Editing a nanobody against an iron-molybdenum cofactor biosynthesis domain

The target is a dinitrogenase iron-molybdenum cofactor biosynthesis domain-containing protein from the TACK group of archaea. The sequence used may be a single domain of it.

Target sequence: MPIRVAVATDDGKSLYDKLFHSAKFFAIYDILGKSPTKVEMRVNTRRESKSAASVLEILRDCEVLIAKRFDSKLKELVEARGIITVETTKDDVESAVLEVAENISRLSE

The site takes in the target's N-terminus (M1 to I3), the stretch from R60 to V64, a helix and strand between E79 and E87, and the C-terminal helix and tail between E99 and E109. The binder is a nanobody of 115 residues, and numbering runs sequentially along each chain, with no antibody scheme.

Starting binder: QLQLVESGGGLVQAGGSMRLSCAASRNIVSYVVGWHRQAPGKQRELVAKILAQFTNYADSVKGRFTISRDNTKNTVYLQMNSLKVEDTAVYYCAATDLSSGDEYWGQGTQVTVSS

Predicted starting complex, target first:
Amino acid sequence: MPIRVAVATDDGKSLYDKLFHSAKFFAIYDILGKSPTKVEMRVNTRRESKSAASVLEILRDCEVLIAKRFDSKLKELVEARGIITVETTKDDVESAVLEVAENISRLSE
Amino acid sequence: QLQLVESGGGLVQAGGSMRLSCAASRNIVSYVVGWHRQAPGKQRELVAKILAQFTNYADSVKGRFTISRDNTKNTVYLQMNSLKVEDTAVYYCAATDLSSGDEYWGQGTQVTVSS
């Protein structure tokens, strides 16, 4: 089955340049093999929350979270639940998702 | 650098069970981890991999082998049941960093299944 991925972004094209949980949107992709598919954009209704972890309420179906940076407490919490965090150096949302898809595929070799 | 050390291999009779362990030198939560095997004269093949809560298995081991991880111990396991002579191989643990694509391999552990 596909792996659901959330990418922090303010515009759907560029990686958000600050902490994952404070982005305006999450771009949602499904990865099956090497082929990511954009599913939707979700509004981050928890952007102003005092708790960084509140973003998980709108990302319960996601297995991989992609951003340039993560709050360390949030990272520990999500990883304890088996959710993967990826700190990417890519500036482009689609490039970051493709990189993850390719890295997943390498183990099939 | 991530280091991987396999253990738990040895000699077992056909129909038996064995559990392999792959100990990582640091946190492996953001890695895709897999077990590969190489029988004499054959190419190395993927046996099982684990990413978050998703697992994937080679057809030849489905229903007999189970991959799992314990992130608090930085360890991945391969539980092998109903072993067959054709499962005889050196088993390697491998991990790929999801961000960089960097691959890390252990030294391997021998599994020998006798009839």

Every structure here, and every rise, fall or lack of change in affinity, is estimated by computer and not measured. Each trial edits the reference, the best binder so far, and is compared with it. The starting binder is the first reference.

Trial 1. What does V32N, in CDR1, do?

Prediction: Predicted affinity decreases, and the edit is dropped. Binder V32 rests against target I104 and L107, a nonpolar patch on the C-terminal helix. The variant cannot be placed on the target with confidence, so its contacts are unknown. Plausibly, a polar amide sheds water here without finding hydrogen-bond partners in return.

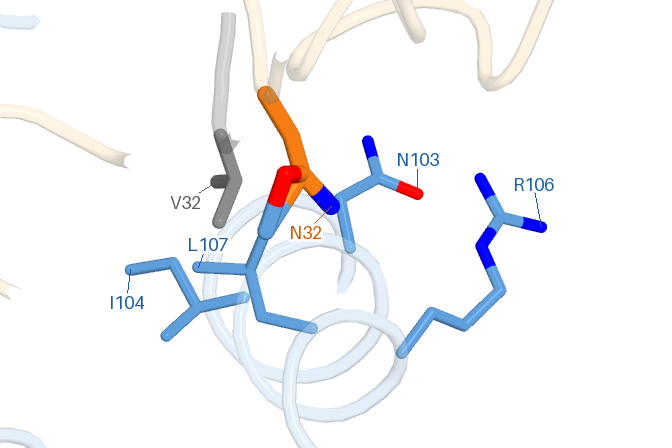
V32N beside target N103, I104, R106 and L107, with the old side chain in gray, the new one in orange and target residues in blue. Each close-up shows one of several predicted models, with close polar atoms joined by dashes; the text counts only contacts that most of the models share.

Trial 2. How do S30L in CDR1 and L98V in CDR3 fare together?

Prediction: The pair decreases predicted affinity and is not kept. Binder S30 only grazes target I84 and T85. Binder L98 lies against target I84, V86, V100 and I104, and its backbone hydrogen bonds to target N103. No reliable complex emerges for the variant. Valine may be too short to fill that hydrophobic hollow, although the two edits are not separated.

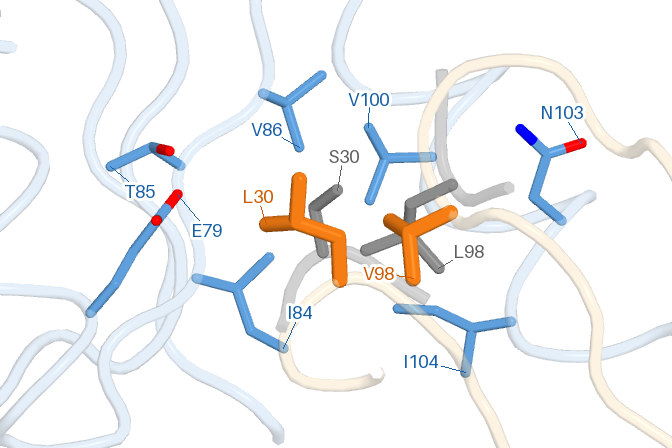
S30L and L98V with target E79, I84, T85, V86, V100, N103 and I104.

Trial 3. What follows from G101E, in CDR3?

Prediction: There is a decrease in predicted affinity, so glycine stays. The backbone of binder G101 hydrogen bonds to target R106. Glutamate could in principle pair with that arginine, but the variant has no dependable placement. The loop may need glycine's small size or its freedom of backbone angles.

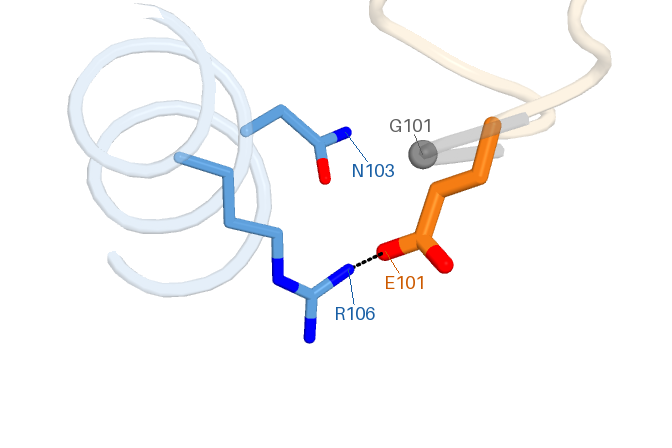
G101E with target N103 and R106.

Trial 4. What is the effect of Q53R, in CDR2?

Prediction: Predicted affinity increases, and Q53R joins the reference. Binder Q53 hardly reaches target E63, whereas arginine lies against it and forms a salt bridge. A longer, positively charged side chain appears to suit this acidic loop residue.

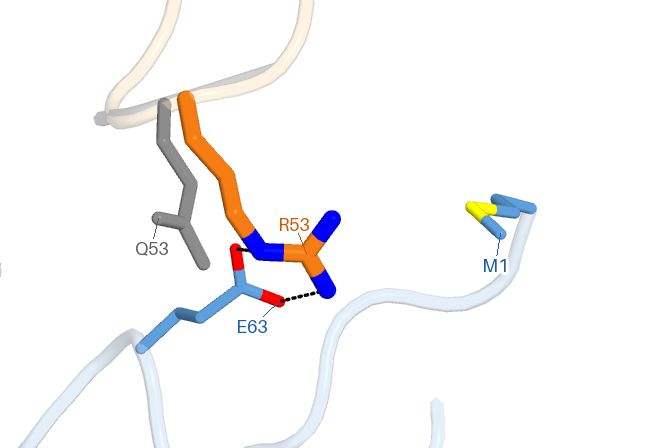
Q53R with target M1 and E63.

Trial 5. What happens with V29A and V32A, both in CDR1?

Prediction: Predicted affinity is about the same, and the reference stands. At binder position 29, alanine keeps valine's contact with target E79 but loses G82. At position 32, contact with target L107 becomes marginal, while elsewhere binder A52 picks up target E63. Neither valine seems essential, which suggests that the trouble with V32N is polarity more than lost packing.

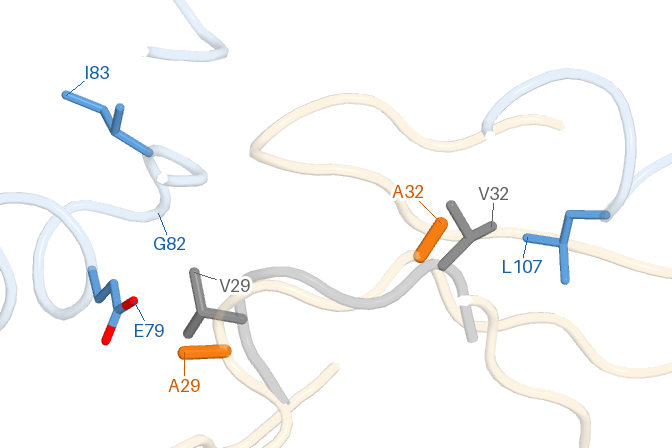
V29A and V32A with target E79, G82, I83 and L107.

Trial 6. How does the binder respond to R53N and F54H in CDR2, with S99D in CDR3?

Prediction: Predicted affinity holds roughly steady, and none of the edits is kept. Binder N53 loses the salt bridge to target E63. Binder H54 retains phenylalanine's contacts with target I3 and E63, adds M1 and hydrogen bonds to E63. Position 99 only skims the target as serine or aspartate. The histidine's contacts, along with new bonds from binder H36 and K49 to the backbone of the target's C-terminal helix, may offset the lost bridge.

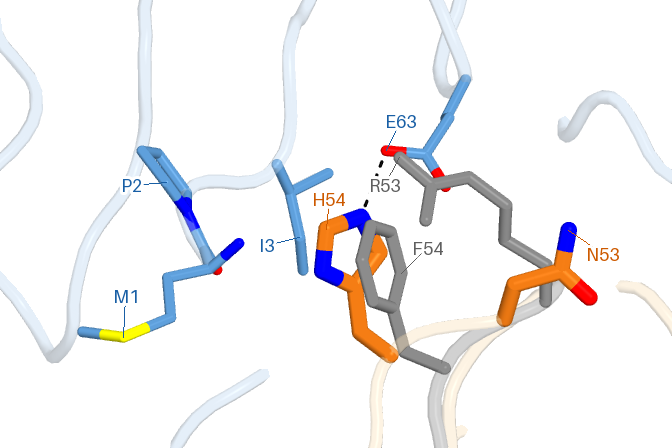
R53N and F54H with target M1, P2, I3 and E63.

Trial 7. What does S30R, in CDR1, bring?

Prediction: It leaves predicted affinity essentially unchanged and is set aside. In the current reference, binder S30 hydrogen bonds to target E79 and the backbone of T85. Arginine loses both bonds and merely brushes target I84 and T85, forming no salt bridge with E79. Binder H36 and K49 again gain bonds to the target backbone, perhaps compensating.

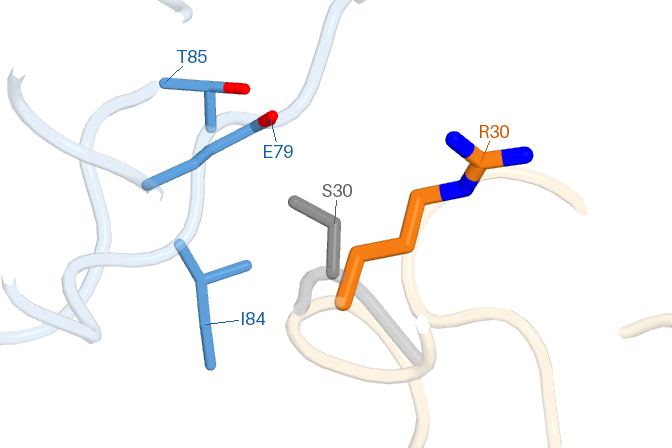
S30R with target E79, I84 and T85.

Trial 8. What comes of S30N in CDR1 with A52G in CDR2?

Prediction: Little changes in predicted affinity, so the reference remains. Binder N30 reproduces serine's bonds to target E79 and T85 and adds contact with I84. Binder G52, lacking alanine's methyl group, gives up most of its own contact with that isoleucine. The gain and loss may cancel.

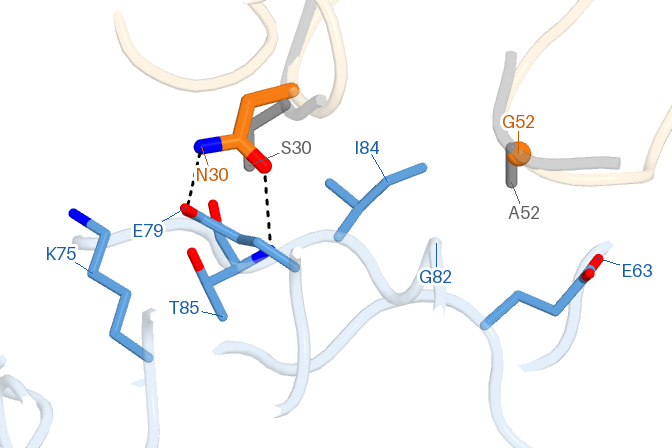
S30N and A52G with target E63, K75, E79, G82, I84 and T85.

Trial 9. How do F54Y in CDR2 and E103K in CDR3 fare?

Prediction: Predicted affinity increases greatly, and both edits enter the reference. Binder F54 touches target I3 and E63; tyrosine sits against M1 and I3 and hydrogen bonds to the M1 backbone. Binder E103 has no lasting target contact, but lysine lies along target R106 and L107 and bonds to the backbones of R106, L107 and E109. Binder H36 also gains a bond to the target L107 backbone.

The C-terminal end of a helix exposes carbonyl oxygens, which probably suit lysine's positive charge better than a carboxylate. Since the edits arrive together, neither can take sole credit.

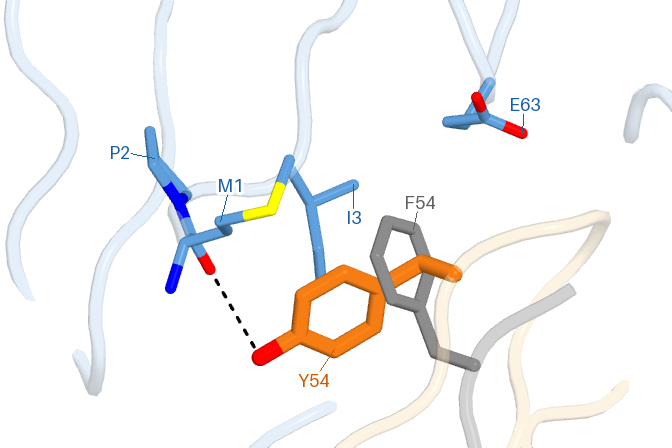
F54Y with target M1, P2, I3 and E63.

Trial 10. What results from G34N in CDR1, Y54F in CDR2 and S99T in CDR3?

Prediction: A large decrease in predicted affinity rules out the set. In the reference, binder G34 is just within reach of target L107, binder Y54 bonds to the target M1 backbone, and the backbone of binder S99 bonds to target N103. The variant yields no trustworthy bound structure. Phenylalanine lacks tyrosine's hydroxyl and asparagine might crowd target L107, but the cause remains unresolved.

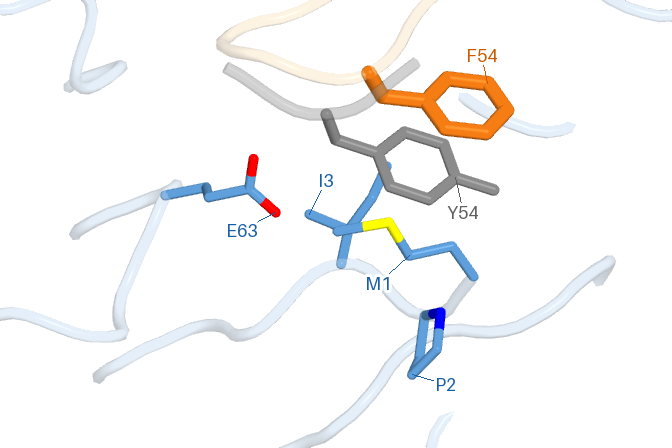
Y54F with target M1, P2, I3 and E63.

Trial 11. What does A94V, at the base of CDR3, do?

Prediction: Predicted affinity stays about level, and alanine is retained. Valine turns a glancing contact with target L107 into proper packing. Meanwhile binder K103 loses its bond to that leucine's backbone, and binder R53 loses contact with target I83. These losses may balance the added nonpolar contact.

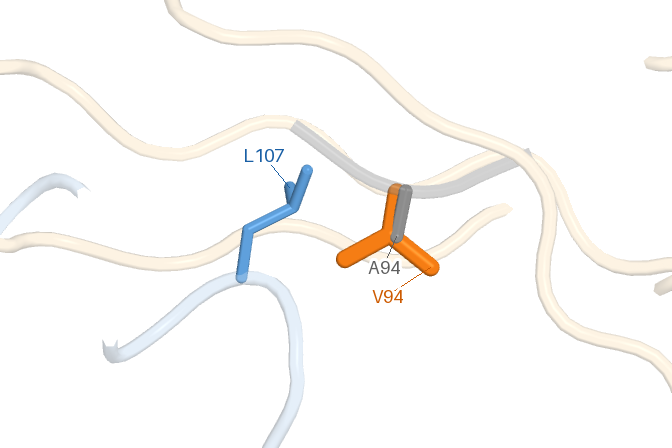
A94V with target L107.

Trial 12. What is the effect of S30G in CDR1, Y54R in CDR2 and A94L in CDR3?

Prediction: Together they decrease predicted affinity sharply and are discarded. In this reference, binder S30 lightly touches target I84 and T85, binder A94 lightly touches target L107, and binder Y54 engages target M1 and I3. How the variant would sit is uncertain. Arginine may replace the aromatic ring poorly, leucine may be too bulky where valine fits, or glycine may loosen CDR1.

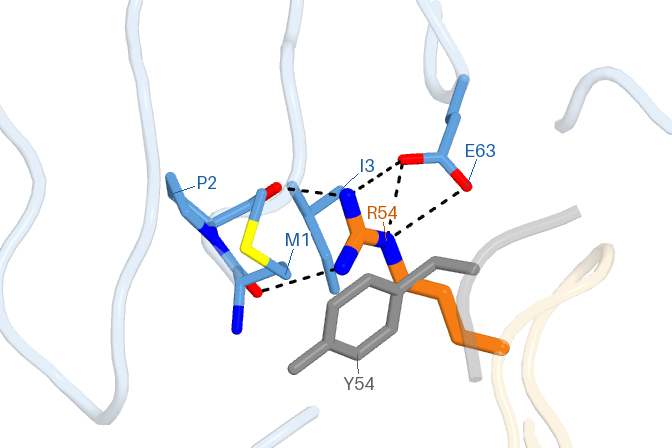
Y54R with target M1, P2, I3 and E63.

Trial 13. What happens with S99Q and G101Y, both in CDR3?

Prediction: Predicted affinity decreases steeply, leaving the reference as it is. Binder S99 and G101 use their backbones to bond to target N103 and R106, respectively. Glutamine instead meets target V86 and bonds to the E87 backbone, while tyrosine bonds to target N103 and R106 and lies against both and L107.

However, the binder shifts: its L46 and K49 no longer pack against target L107, and its H36 loses a bond there. The bulkier side chains seem to gain local contacts at the expense of the overall fit.

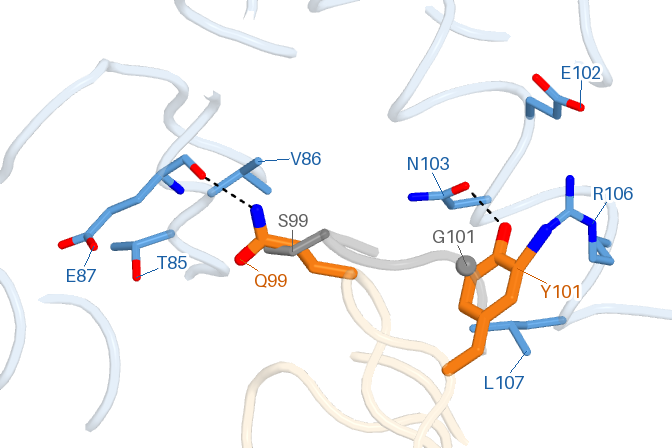
S99Q and G101Y with target V86, E87, N103, R106, L107 and their neighbors.

Trial 14. What follows from R53E in CDR2 with K103E in CDR3?

Prediction: The decrease in predicted affinity is large, and neither edit is kept. In the reference, binder R53 forms a salt bridge with target E63, touches I83 and bonds to the backbones of R60 and C62. Glutamate there makes no persistent contact. At binder position 103, lysine's bonds to the target's C-terminal backbone give way to a faint contact with R106. Both sites offer oxygen atoms that probably disfavor a negative charge, though each edit's share is unknown.

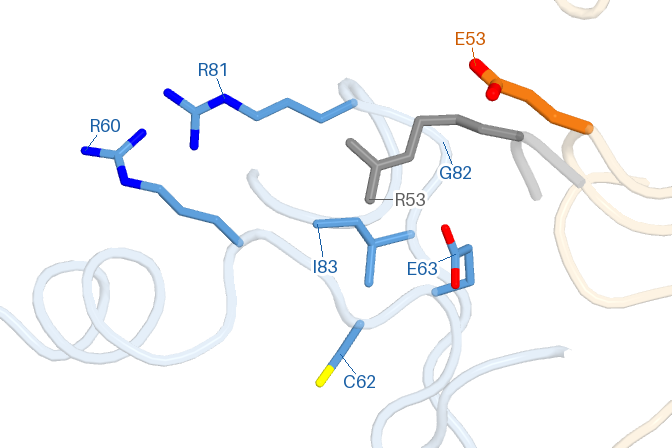
R53E with target R60, C62, E63, R81, G82 and I83.

Trial 15. How does D97Y, in CDR3, fare?

Prediction: No clear change appears in predicted affinity, and aspartate stays. Either side chain only brushes target N103, suggesting a peripheral position. A few contacts disappear elsewhere, including that of binder L98 with target V100, at no evident cost.

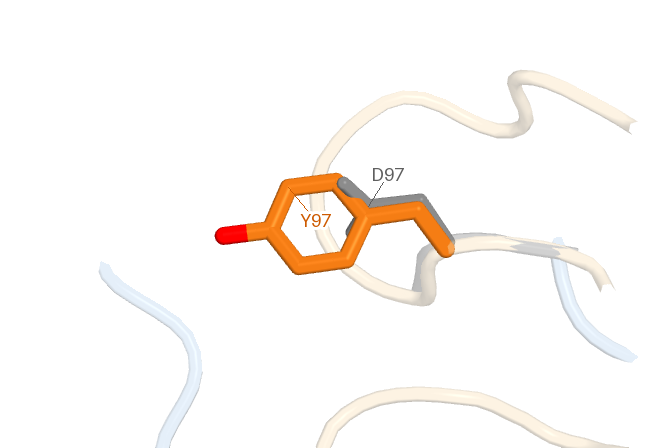
D97Y, with no target residue near enough to be drawn.

Trial 16. What comes of V29I in CDR1, A52G in CDR2 and T96V in CDR3?

Prediction: The combination increases predicted affinity and becomes the reference. Binder I29 contacts target E79 as valine does. Binder T96 meets only target N103, whereas the similarly shaped but nonpolar valine also reaches R106 and L107. Binder G52 gives up alanine's packing against target E63 and I84, while neighboring binder R53 gains a backbone-to-backbone hydrogen bond with target G82. Broader helix contact and a more pliable CDR2 are both plausible causes, but no edit is isolated.

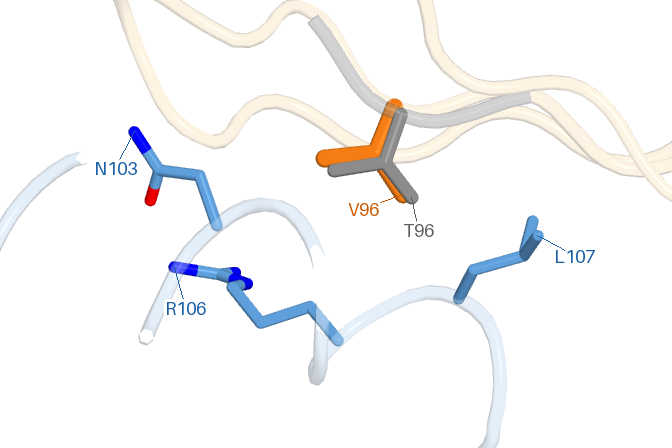
T96V with target N103, R106 and L107.

The best design overall is that of trial 16, carrying V29I, A52G, Q53R, F54Y, T96V and E103K. Its predicted affinity is far above the starting binder's, and its interface is modelled with confidence.

Final binder: QLQLVESGGGLVQAGGSMRLSCAASRNIISYVVGWHRQAPGKQRELVAKILGRYTNYADSVKGRFTISRDNTKNTVYLQMNSLKVEDTAVYYCAAVDLSSGDKYWGQGTQVTVSS

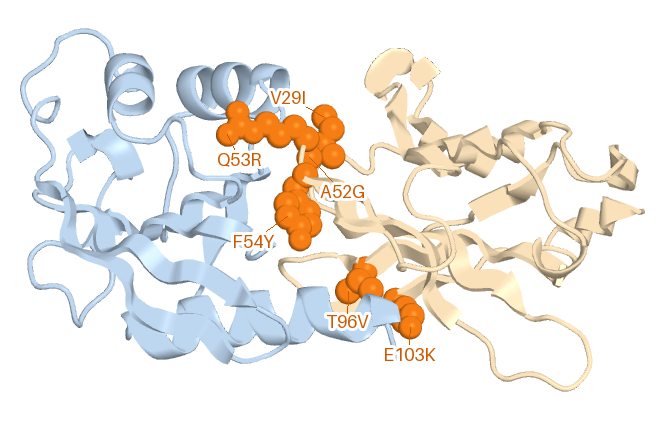
The whole final complex, with the target in pale blue, the binder in pale orange and side chains that differ from the start as orange spheres.

What does this target want from a binder? The predictions favor a nonpolar center. Binder L51 and L98 between them cover target I84, V86 and I104, while binder V32, L46, K49 and V96 gather around target L107 and binder H36 bonds to its backbone.

At the edges, they favor long, positively charged hydrogen-bond donors: arginine at binder position 53 for target E63 and the nearby backbone, and lysine at binder position 103 for the end of the target's C-terminal helix. Tyrosine at binder position 54 offers a ring and a hydroxyl to the target's N-terminus. Of these, only the arginine's benefit is shown by a single edit.

Binder positions 29 and 97 tolerate the changes tried, as does 30 with arginine or asparagine and 94 with valine. The predictions argue against asparagine at 32 and glutamate at 101, where glycine is the safest choice. On the less specific evidence of combined edits, they also disfavor acidic residues at 53 and 103, phenylalanine or arginine in place of Y54, a shorter side chain at 98, and added bulk at 99 and 101 that moves the binder out of position.